Biochemist: The target is glycine cleavage system H protein from a Planctomycetota bacterium: MTQHYLPTHEWARQDGATVTIGLSAFAAGEVGEVIHVQLPDVGTKVARGKACAEIESVKSVNDYYSPVDGEVVEVNEAVKANPELLNSDPAGKGWFVKVKPTSAKPLDGLMNEADYQKQIRK

The starting design is an 88-residue minibinder: SDELERLSPEEKERILDELLPIVRKIKENRRRHREIRERAKREGTEAGRERAREAKREVQELYDIVRERLEPYRKDPELYERILRALQ

A model of the two together, with the target as the first chain:
């Protein structure tokens, strides 16, 4: 339970020297069946709150906002090849990219799990 | 409360046939939008980003047309589910 969130439902999890980012299960359910995920390339600079990816579903095309500042160092080719992983395993196999953060505390300011759960329950 | 949500099989097929050209346009325009976005990313210009946003809006407008056409039938989702499958 180390994931932290933007209010727009993007999650971040620190895994050693990098931060993995993805979309929450709640949001993956809300967007419907995912048909394409457009991810940034390795080397791309990302900033908290700025669009860095897109999620195409049968219902809509949505922006994805980075929860952290840094540089993309790894891209999940599996979710690009099989977008349905975002629906079936959003917190696991459906991860988007790994980011080398520019801050020593890259998750500071994000919602913890408890606060995020309160938000989506209303 | 739900007569508008219950159609004969023939009426459902007619609506599906009406929407399928729009579905094809959505799928084509999704691909076009992805291409424009990739070019905008390589260019790094505001003009490129604006073109990508406009292409995205065009796709979203087509989705809105489909959603609005199906709204009367939201409580009997068979037609909606068939349209969603076609959009895959």
């Amino acid at each position: 339970m180390t994931q932290h969130y933007l209010p727009t439902h993007e999650w971040a999890r620190q895994d050693g020297a990098t931060v993995t980012i993805g979309l929450s299960a709640f949001a993956a359910g809300e967007v419907g069946e995912v048909i394409h995920v457009q991810l940034p390339d390795v080397g791309t600079k990302v900033a908290r709150g700025k669009a860095c990816a897109e999620i195409e579903s049968v219902k809509s095309v949505n922006d994805y906002y980075s929860p952290v500042d840094g540089e993309v160092v790894e891209v999940n080719e599996a979710v690009k090849a099989n977008p349905e992983l975002l629906n079936s395993d959003p917190a696991g196999k459906g991860w988007f990219v790994k980011v080398k953060p520019t801050s020593a505390k890259p998750l500071d300011g994000l919602m913890n799990e408890a606060d995020y759960q309160k938000q989506i329950r209303k | 409360s739900d007569e508008l949500e219950r159609l004969s099989p023939e009426e459902k097929e007619r609506i599906l046939d009406e929407l399928l050209p729009i579905v094809r346009k959505i799928k084509e325009n999704r691909r076009r939008h992805r291409e424009i976005r990739e070019r905008a990313k390589r260019e790094g210009t505001e003009a490129g980003r604006e073109r990508a946003r406009e292409a995205k809006r065009e796709v979203q407008e087509l989705y809105d047309i489909v959603r609005e056409r199906l709204e009367p039938y939201r409580k009997d989702p068979e037609l909606y589910e068939r349209i969603l499958r076609a959009l895959q």

Where does it sit?

Structural biologist: Against target strands carrying the acidic Glu54, Glu56 and Asp63 and the nonpolar Ile35 and Val61, and loops carrying Glu33, Val58 and Lys59. All three binder helices make contact. Every structure and every shift in binding here comes from computation, not measurement.

Biochemist: Each trial changes the best binder so far, our template. What about glutamine in place of Arg67, with alanine in place of Leu84?

Structural biologist: Arg67 in helix 2 grazes target Lys59, and Leu84 in helix 3 rests on target Val58. Predicted binding is stronger, so both changes stay. Gln67 has no lasting contact and Ala84 brushes target Glu33, but the binder shifts, and its Arg34 gains a salt bridge to target Glu54. Smaller side chains may let it settle differently.

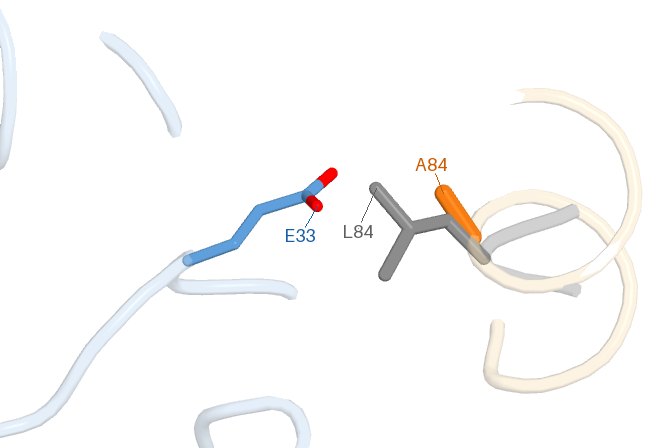
Alanine in place of Leu84 near target Glu33, with the old side chain gray, the new one orange and the target blue. Only one of the repeated predictions is pictured each time, with dashes for its possible hydrogen bonds; the text counts only contacts that most of the models share.

Biochemist: And arginine in place of Gln60, with aspartate in place of Gln88?

Structural biologist: Gln60 in helix 2 skims target Lys59 and Ser60; the terminal Gln88 hydrogen-bonds to target Glu33 and touches Ile35. The modelled interaction gets much weaker. No reliable arrangement emerges, though aspartate might repel Glu33, and arginine Lys59.

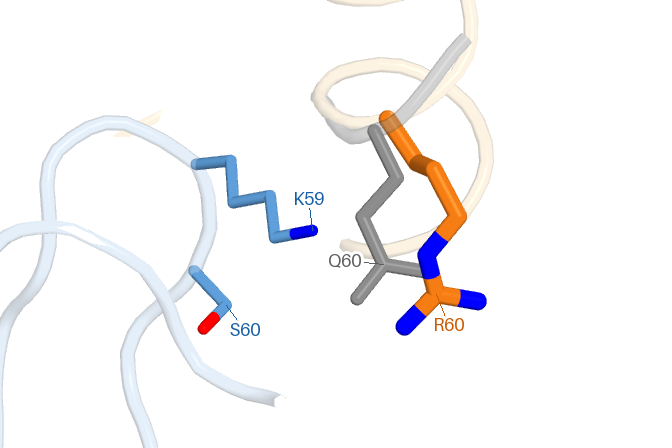
Arginine in place of Gln60, with target Lys59 and Ser60.

Biochemist: Alanine in place of both Arg34 and Gln88?

Structural biologist: Arg34 in helix 1 forms salt bridges with target Glu54 and Glu56, while Gln88 bonds to target Glu33. The pair is predicted to destabilize the complex. The binder's placement is uncertain, but alanine can supply neither kind of polar contact.

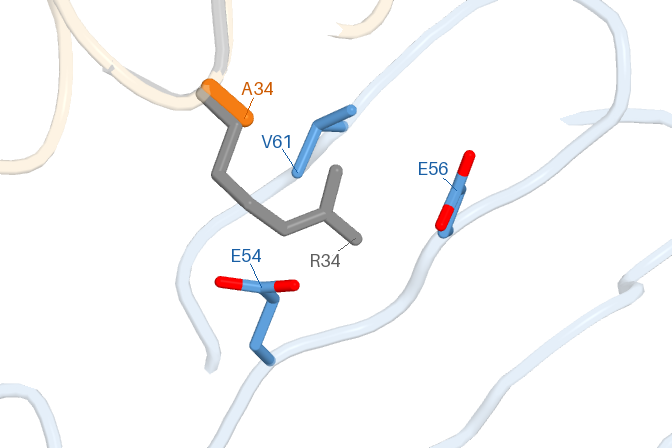
Alanine in place of Arg34, with target Glu54, Glu56 and Val61.

Biochemist: What about alanine in place of Arg37 and asparagine in place of Lys41?

Structural biologist: Both helix 1 residues pair with target Asp63, and Arg37 also with Glu54. Predicted binding is weaker, with no dependable structure. Removing both positive charges beside those acids may be the cost.

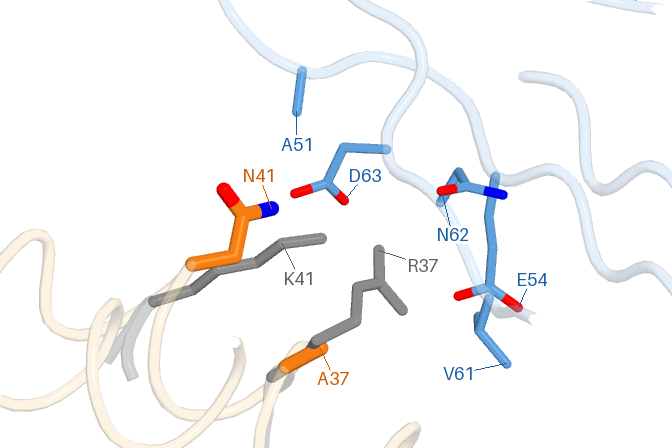
Alanine in place of Arg37 and asparagine in place of Lys41, with target Glu54, Val61 and Asp63.

Biochemist: Leucine in place of Lys56, plus glutamate in place of Gln60?

Structural biologist: Lys56 in helix 2 touches target Ser60 and hydrogen-bonds to Asn62; Gln60 just reaches target Lys59 and Ser60. The modelled interaction becomes far weaker. The new contacts are unclear, but a more negative helix plausibly suits this acidic site poorly.

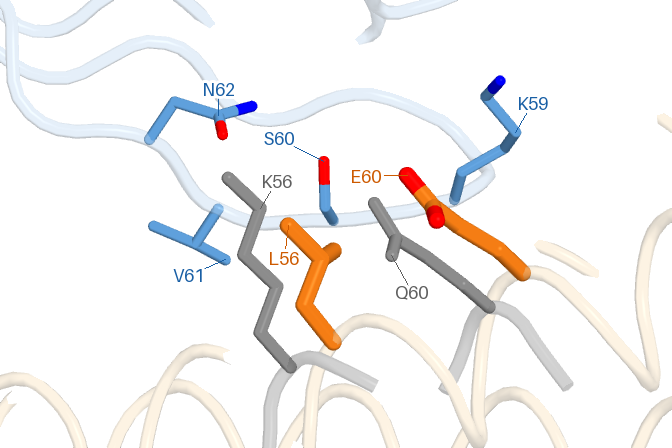
Leucine in place of Lys56 and glutamate in place of Gln60, with target Lys59 through Asn62.

Biochemist: How about valine in place of Arg34 and tyrosine in place of Arg37?

Structural biologist: Between them, these arginines pair with target Glu54, Glu56 and Asp63. Replacing them is predicted to destabilize the complex. The binder finds no clear position; presumably uncharged bulk cannot make up for the salt bridges.

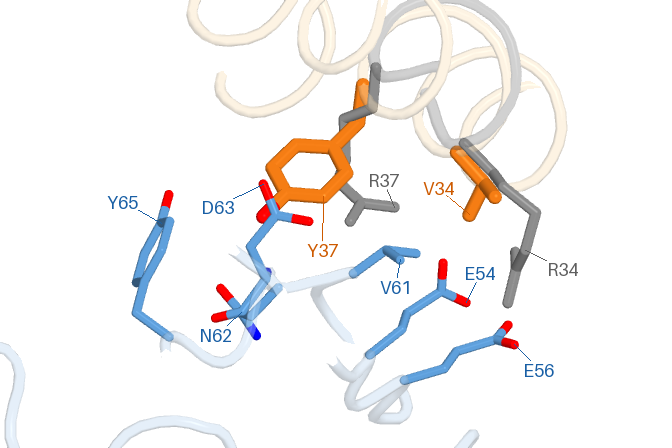
Valine in place of Arg34 and tyrosine in place of Arg37, with target Glu54, Glu56 and Asp63.

Biochemist: And serine in place of Arg34, with isoleucine in place of Gln60?

Structural biologist: Arg34 holds target Glu54 and Glu56, whereas Gln60 makes only glancing contact. Predicted binding comes out weaker, and the geometry is unresolved. Every trial removing Arg34 has lost ground, suggesting that it matters, though none changes it alone.

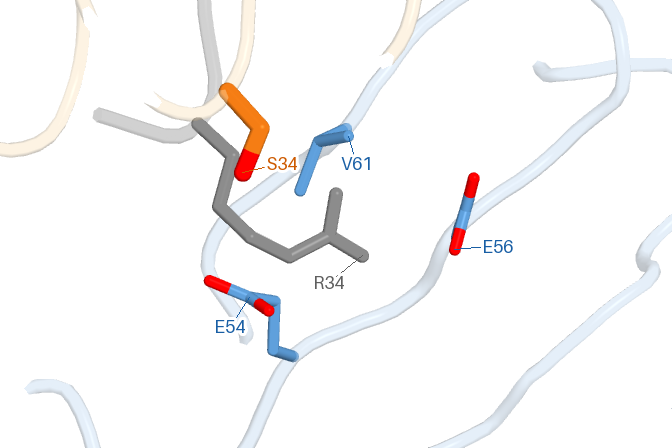
Serine in place of Arg34, with target Glu54, Glu56 and Val61.

Biochemist: What about leucine in place of Arg30 and phenylalanine in place of Tyr80?

Structural biologist: Arg30 in helix 1 pairs with target Glu56 and hydrogen-bonds to the Val58 backbone. Tyr80 in helix 3 has no lasting target contact. The modelled interaction gets stronger, and this becomes the template. Leu30 lies against Glu56, while Phe80 remains unengaged. The binder shifts, bringing its Arg34 onto target His36 and its Arg37 onto target Gln38. That new fit may outweigh the lost bonds.

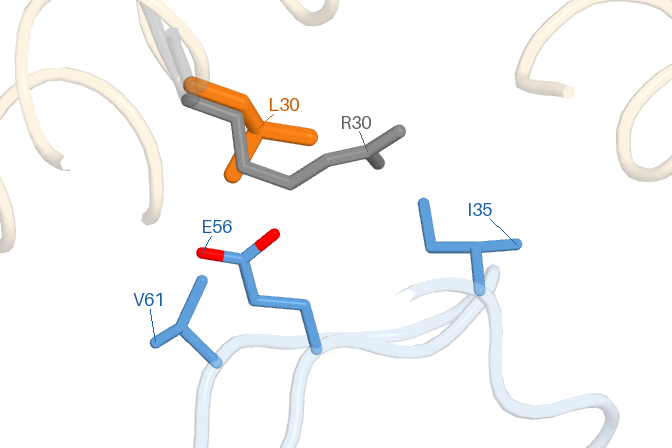
Leucine in place of Arg30, with target Ile35, Glu56 and Val61.

Biochemist: Alanine in place of Arg37, now with arginine in place of Gln67?

Structural biologist: Arg37 touches target Gln38 and pairs with Glu54; Gln67 now leans on target Lys59. Predicted binding is essentially unchanged, so the template stays. Ala37 only grazes Gln38, and Arg67 grazes Lys59. Binder Arg34 gains contact with target Glu56, perhaps compensating, and the binder's net charge is preserved.

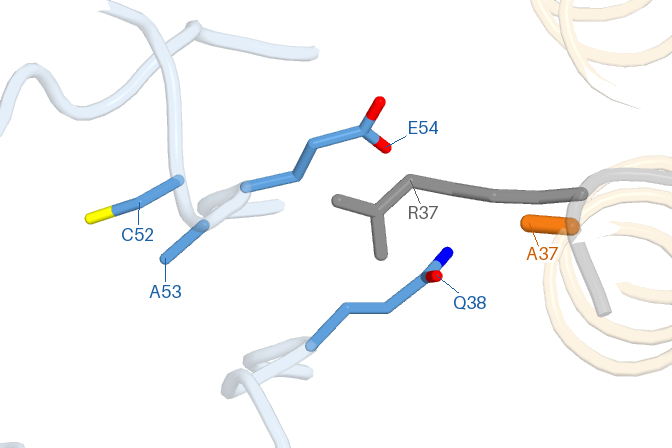
Alanine in place of Arg37, with target Gln38 and Glu54.

Biochemist: And tryptophan in place of Tyr63, with isoleucine in place of Leu87?

Structural biologist: Tyr63 in helix 2 hydrogen-bonds to the target's Ser57 backbone and lies across Val58, Lys59 and Ser60. Leu87 in helix 3 also meets Val58. These changes are predicted to destabilize the complex greatly, leaving no trustworthy placement. Tryptophan is larger and lacks the hydroxyl, so it may fit this turn badly, though isoleucine could contribute.

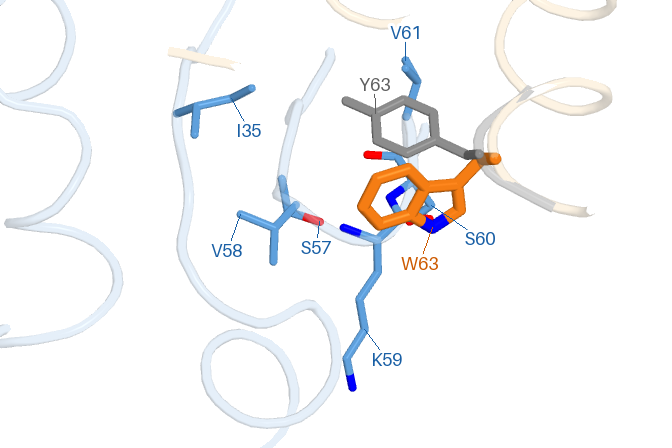
Tryptophan in place of Tyr63, with target Ile35 and Ser57 through Val61.

Biochemist: Leucine in place of Asn29, plus histidine in place of Glu81?

Structural biologist: Neither Asn29 in helix 1 nor Glu81 in helix 3 consistently touches the target. Predicted binding is much stronger, and both changes carry forward. His81 hydrogen-bonds to target Glu33, which loses its bond to binder Gln88, and binder Phe80 and Ile83 close onto target Val58. Removing a negative charge near Glu33 probably lets helix 3 settle. Leu29 stays off the interface, but might help by favoring a helix.

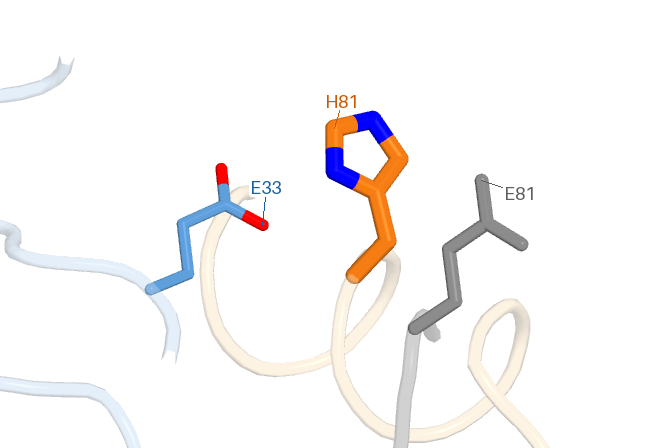
Histidine in place of Glu81, with target Glu33.

Biochemist: What about phenylalanine in place of Arg37 and isoleucine in place of Leu87?

Structural biologist: Arg37 contacts target Gln38 and pairs with Glu54; Leu87 now rests on target Ile35. The modelled interaction gets weaker. Both replacements keep those neighbors, but the salt bridge disappears with no positive charge added elsewhere, which may explain the loss.

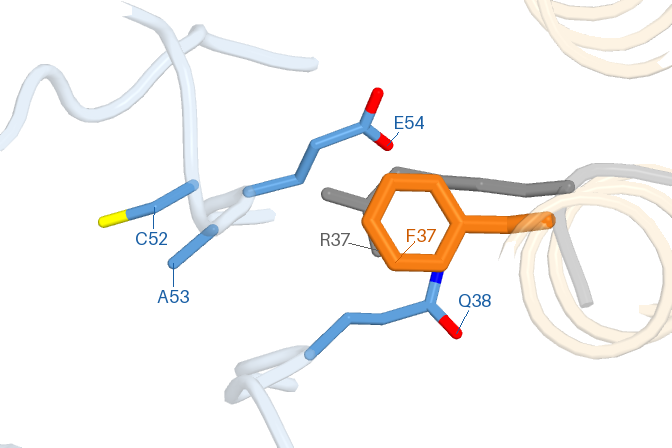
Phenylalanine in place of Arg37, with target Gln38 and Glu54.

Biochemist: Asparagine in place of Tyr63, with methionine in place of Gln67?

Structural biologist: Both hydrogen-bond to the target backbone, Tyr63 at Ser57 and Gln67 now at Val58. Predicted binding is far weaker. Asn63 bonds to the target's Lys59 backbone and Met67 touches Val58 and Lys59, but the original bonds vanish and binder Phe80 leaves Val58. Asparagine is probably too small to cover the turn, and methionine lacks glutamine's amide.

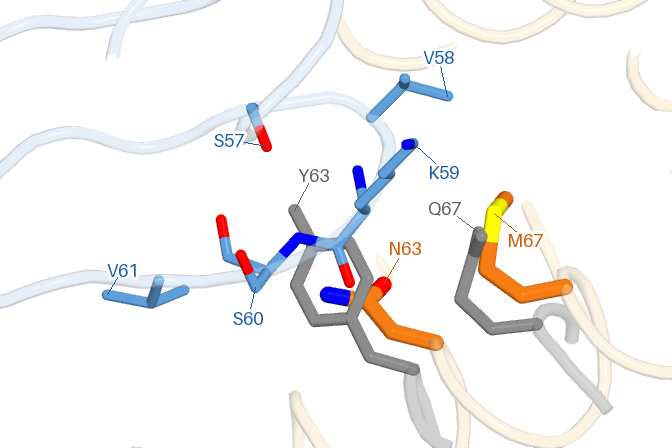
Asparagine in place of Tyr63 and methionine in place of Gln67, with target Ser57 through Val61.

Biochemist: How about lysine in place of His81 and alanine in place of Ile83?

Structural biologist: His81 bonds to target Glu33, and Ile83 sits against target Val58. The pair is predicted to destabilize the complex severely. Neither replacement keeps a contact, and binder Phe80 also loses Val58. A positive charge apparently cannot replace that hydrogen bond and nonpolar cluster.

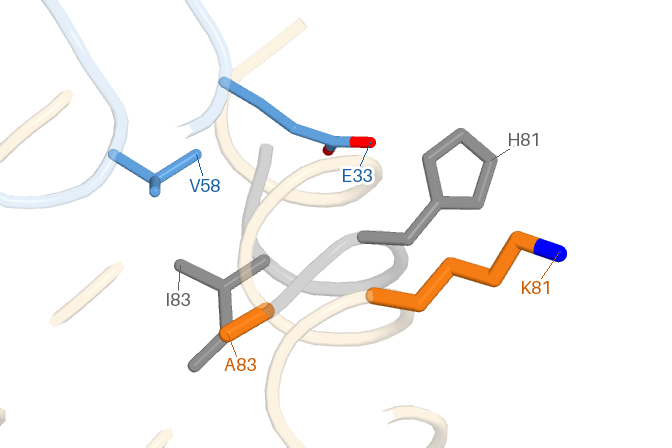
Lysine in place of His81 and alanine in place of Ile83, with target Glu33 and Val58.

Biochemist: And lysine in place of Arg6, with leucine in place of His33?

Structural biologist: Arg6 lies in a loop off the interface; His33 in helix 1 hydrogen-bonds to target Glu54. The modelled interaction gets stronger, so both changes join the template. Leu33 meets target Val61 and binder Arg37 pairs with target Glu56, although binder Lys56 loses its bridge to Glu54. Matching leucine with valine is a likely benefit, since Lys6 makes no steady contact.

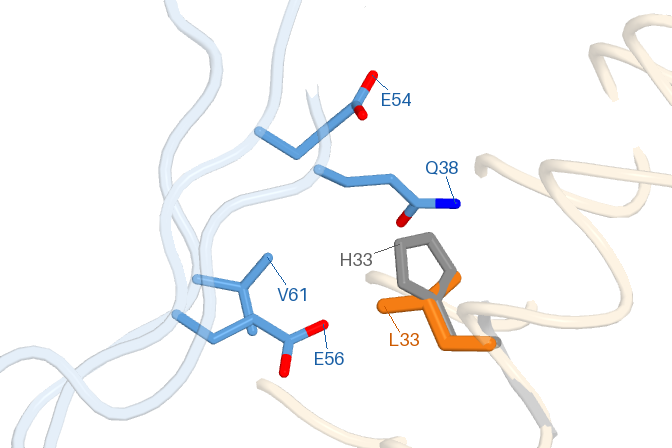
Leucine in place of His33, with target Gln38, Glu54, Glu56 and Val61.

Biochemist: Histidine in place of Arg37, plus aspartate in place of Lys41?

Structural biologist: Arg37 bonds to target Gln38 and pairs with Glu56; Lys41 brushes target Gln38 and Leu39. Predicted binding is weaker. His37 hydrogen-bonds to target Glu54, Asp41 holds no contact, and binder Arg34 and Glu38 lose their bonds to Gln38. The thinner network and added negative charge may both hurt.

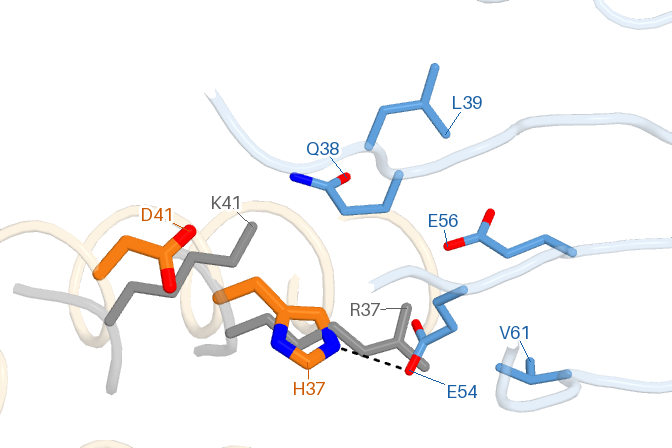
Histidine in place of Arg37 and aspartate in place of Lys41, with target Gln38, Leu39, Glu54 and Glu56.

Biochemist: Which design is best overall?

Structural biologist: The template carrying Lys6, Leu29, Leu30, Leu33, Gln67, Phe80, His81 and Ala84. Its interface is confidently modelled, and its predicted binding is far stronger than the starting design's: SDELEKLSPEEKERILDELLPIVRKIKELLRRLREIRERAKREGTEAGRERAREAKREVQELYDIVQERLEPYRKDPELFHRIARALQ

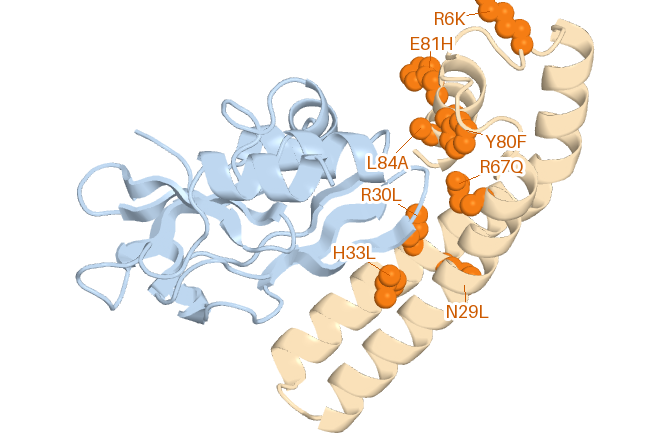
The whole final complex, with the target pale blue, the binder pale orange and side chains that differ from the start as orange spheres.

Biochemist: So what does this target want from a binder?

Structural biologist: The predictions favor positive side chains facing its acidic strands: binder Arg34 and Arg37 at target Glu56, and binder Lys56 at target Asp63, though Arg37 is dispensable in one pairing. Beside them, binder Leu30 and Leu33 supply nonpolar contact.

They also favor enclosing the target's Val58 turn, with binder Tyr63 and Gln67 bonding to its backbone and nonpolar Phe80, Ile83 and small Ala84 gathered around it. Binder His81 gives target Glu33 a hydrogen-bond partner.

Because the changes come in pairs, individual roles remain inferences. Still, the predictions disfavor adding acids to the binding face, removing Arg34, replacing Tyr63, or giving up His81 and Ile83 together.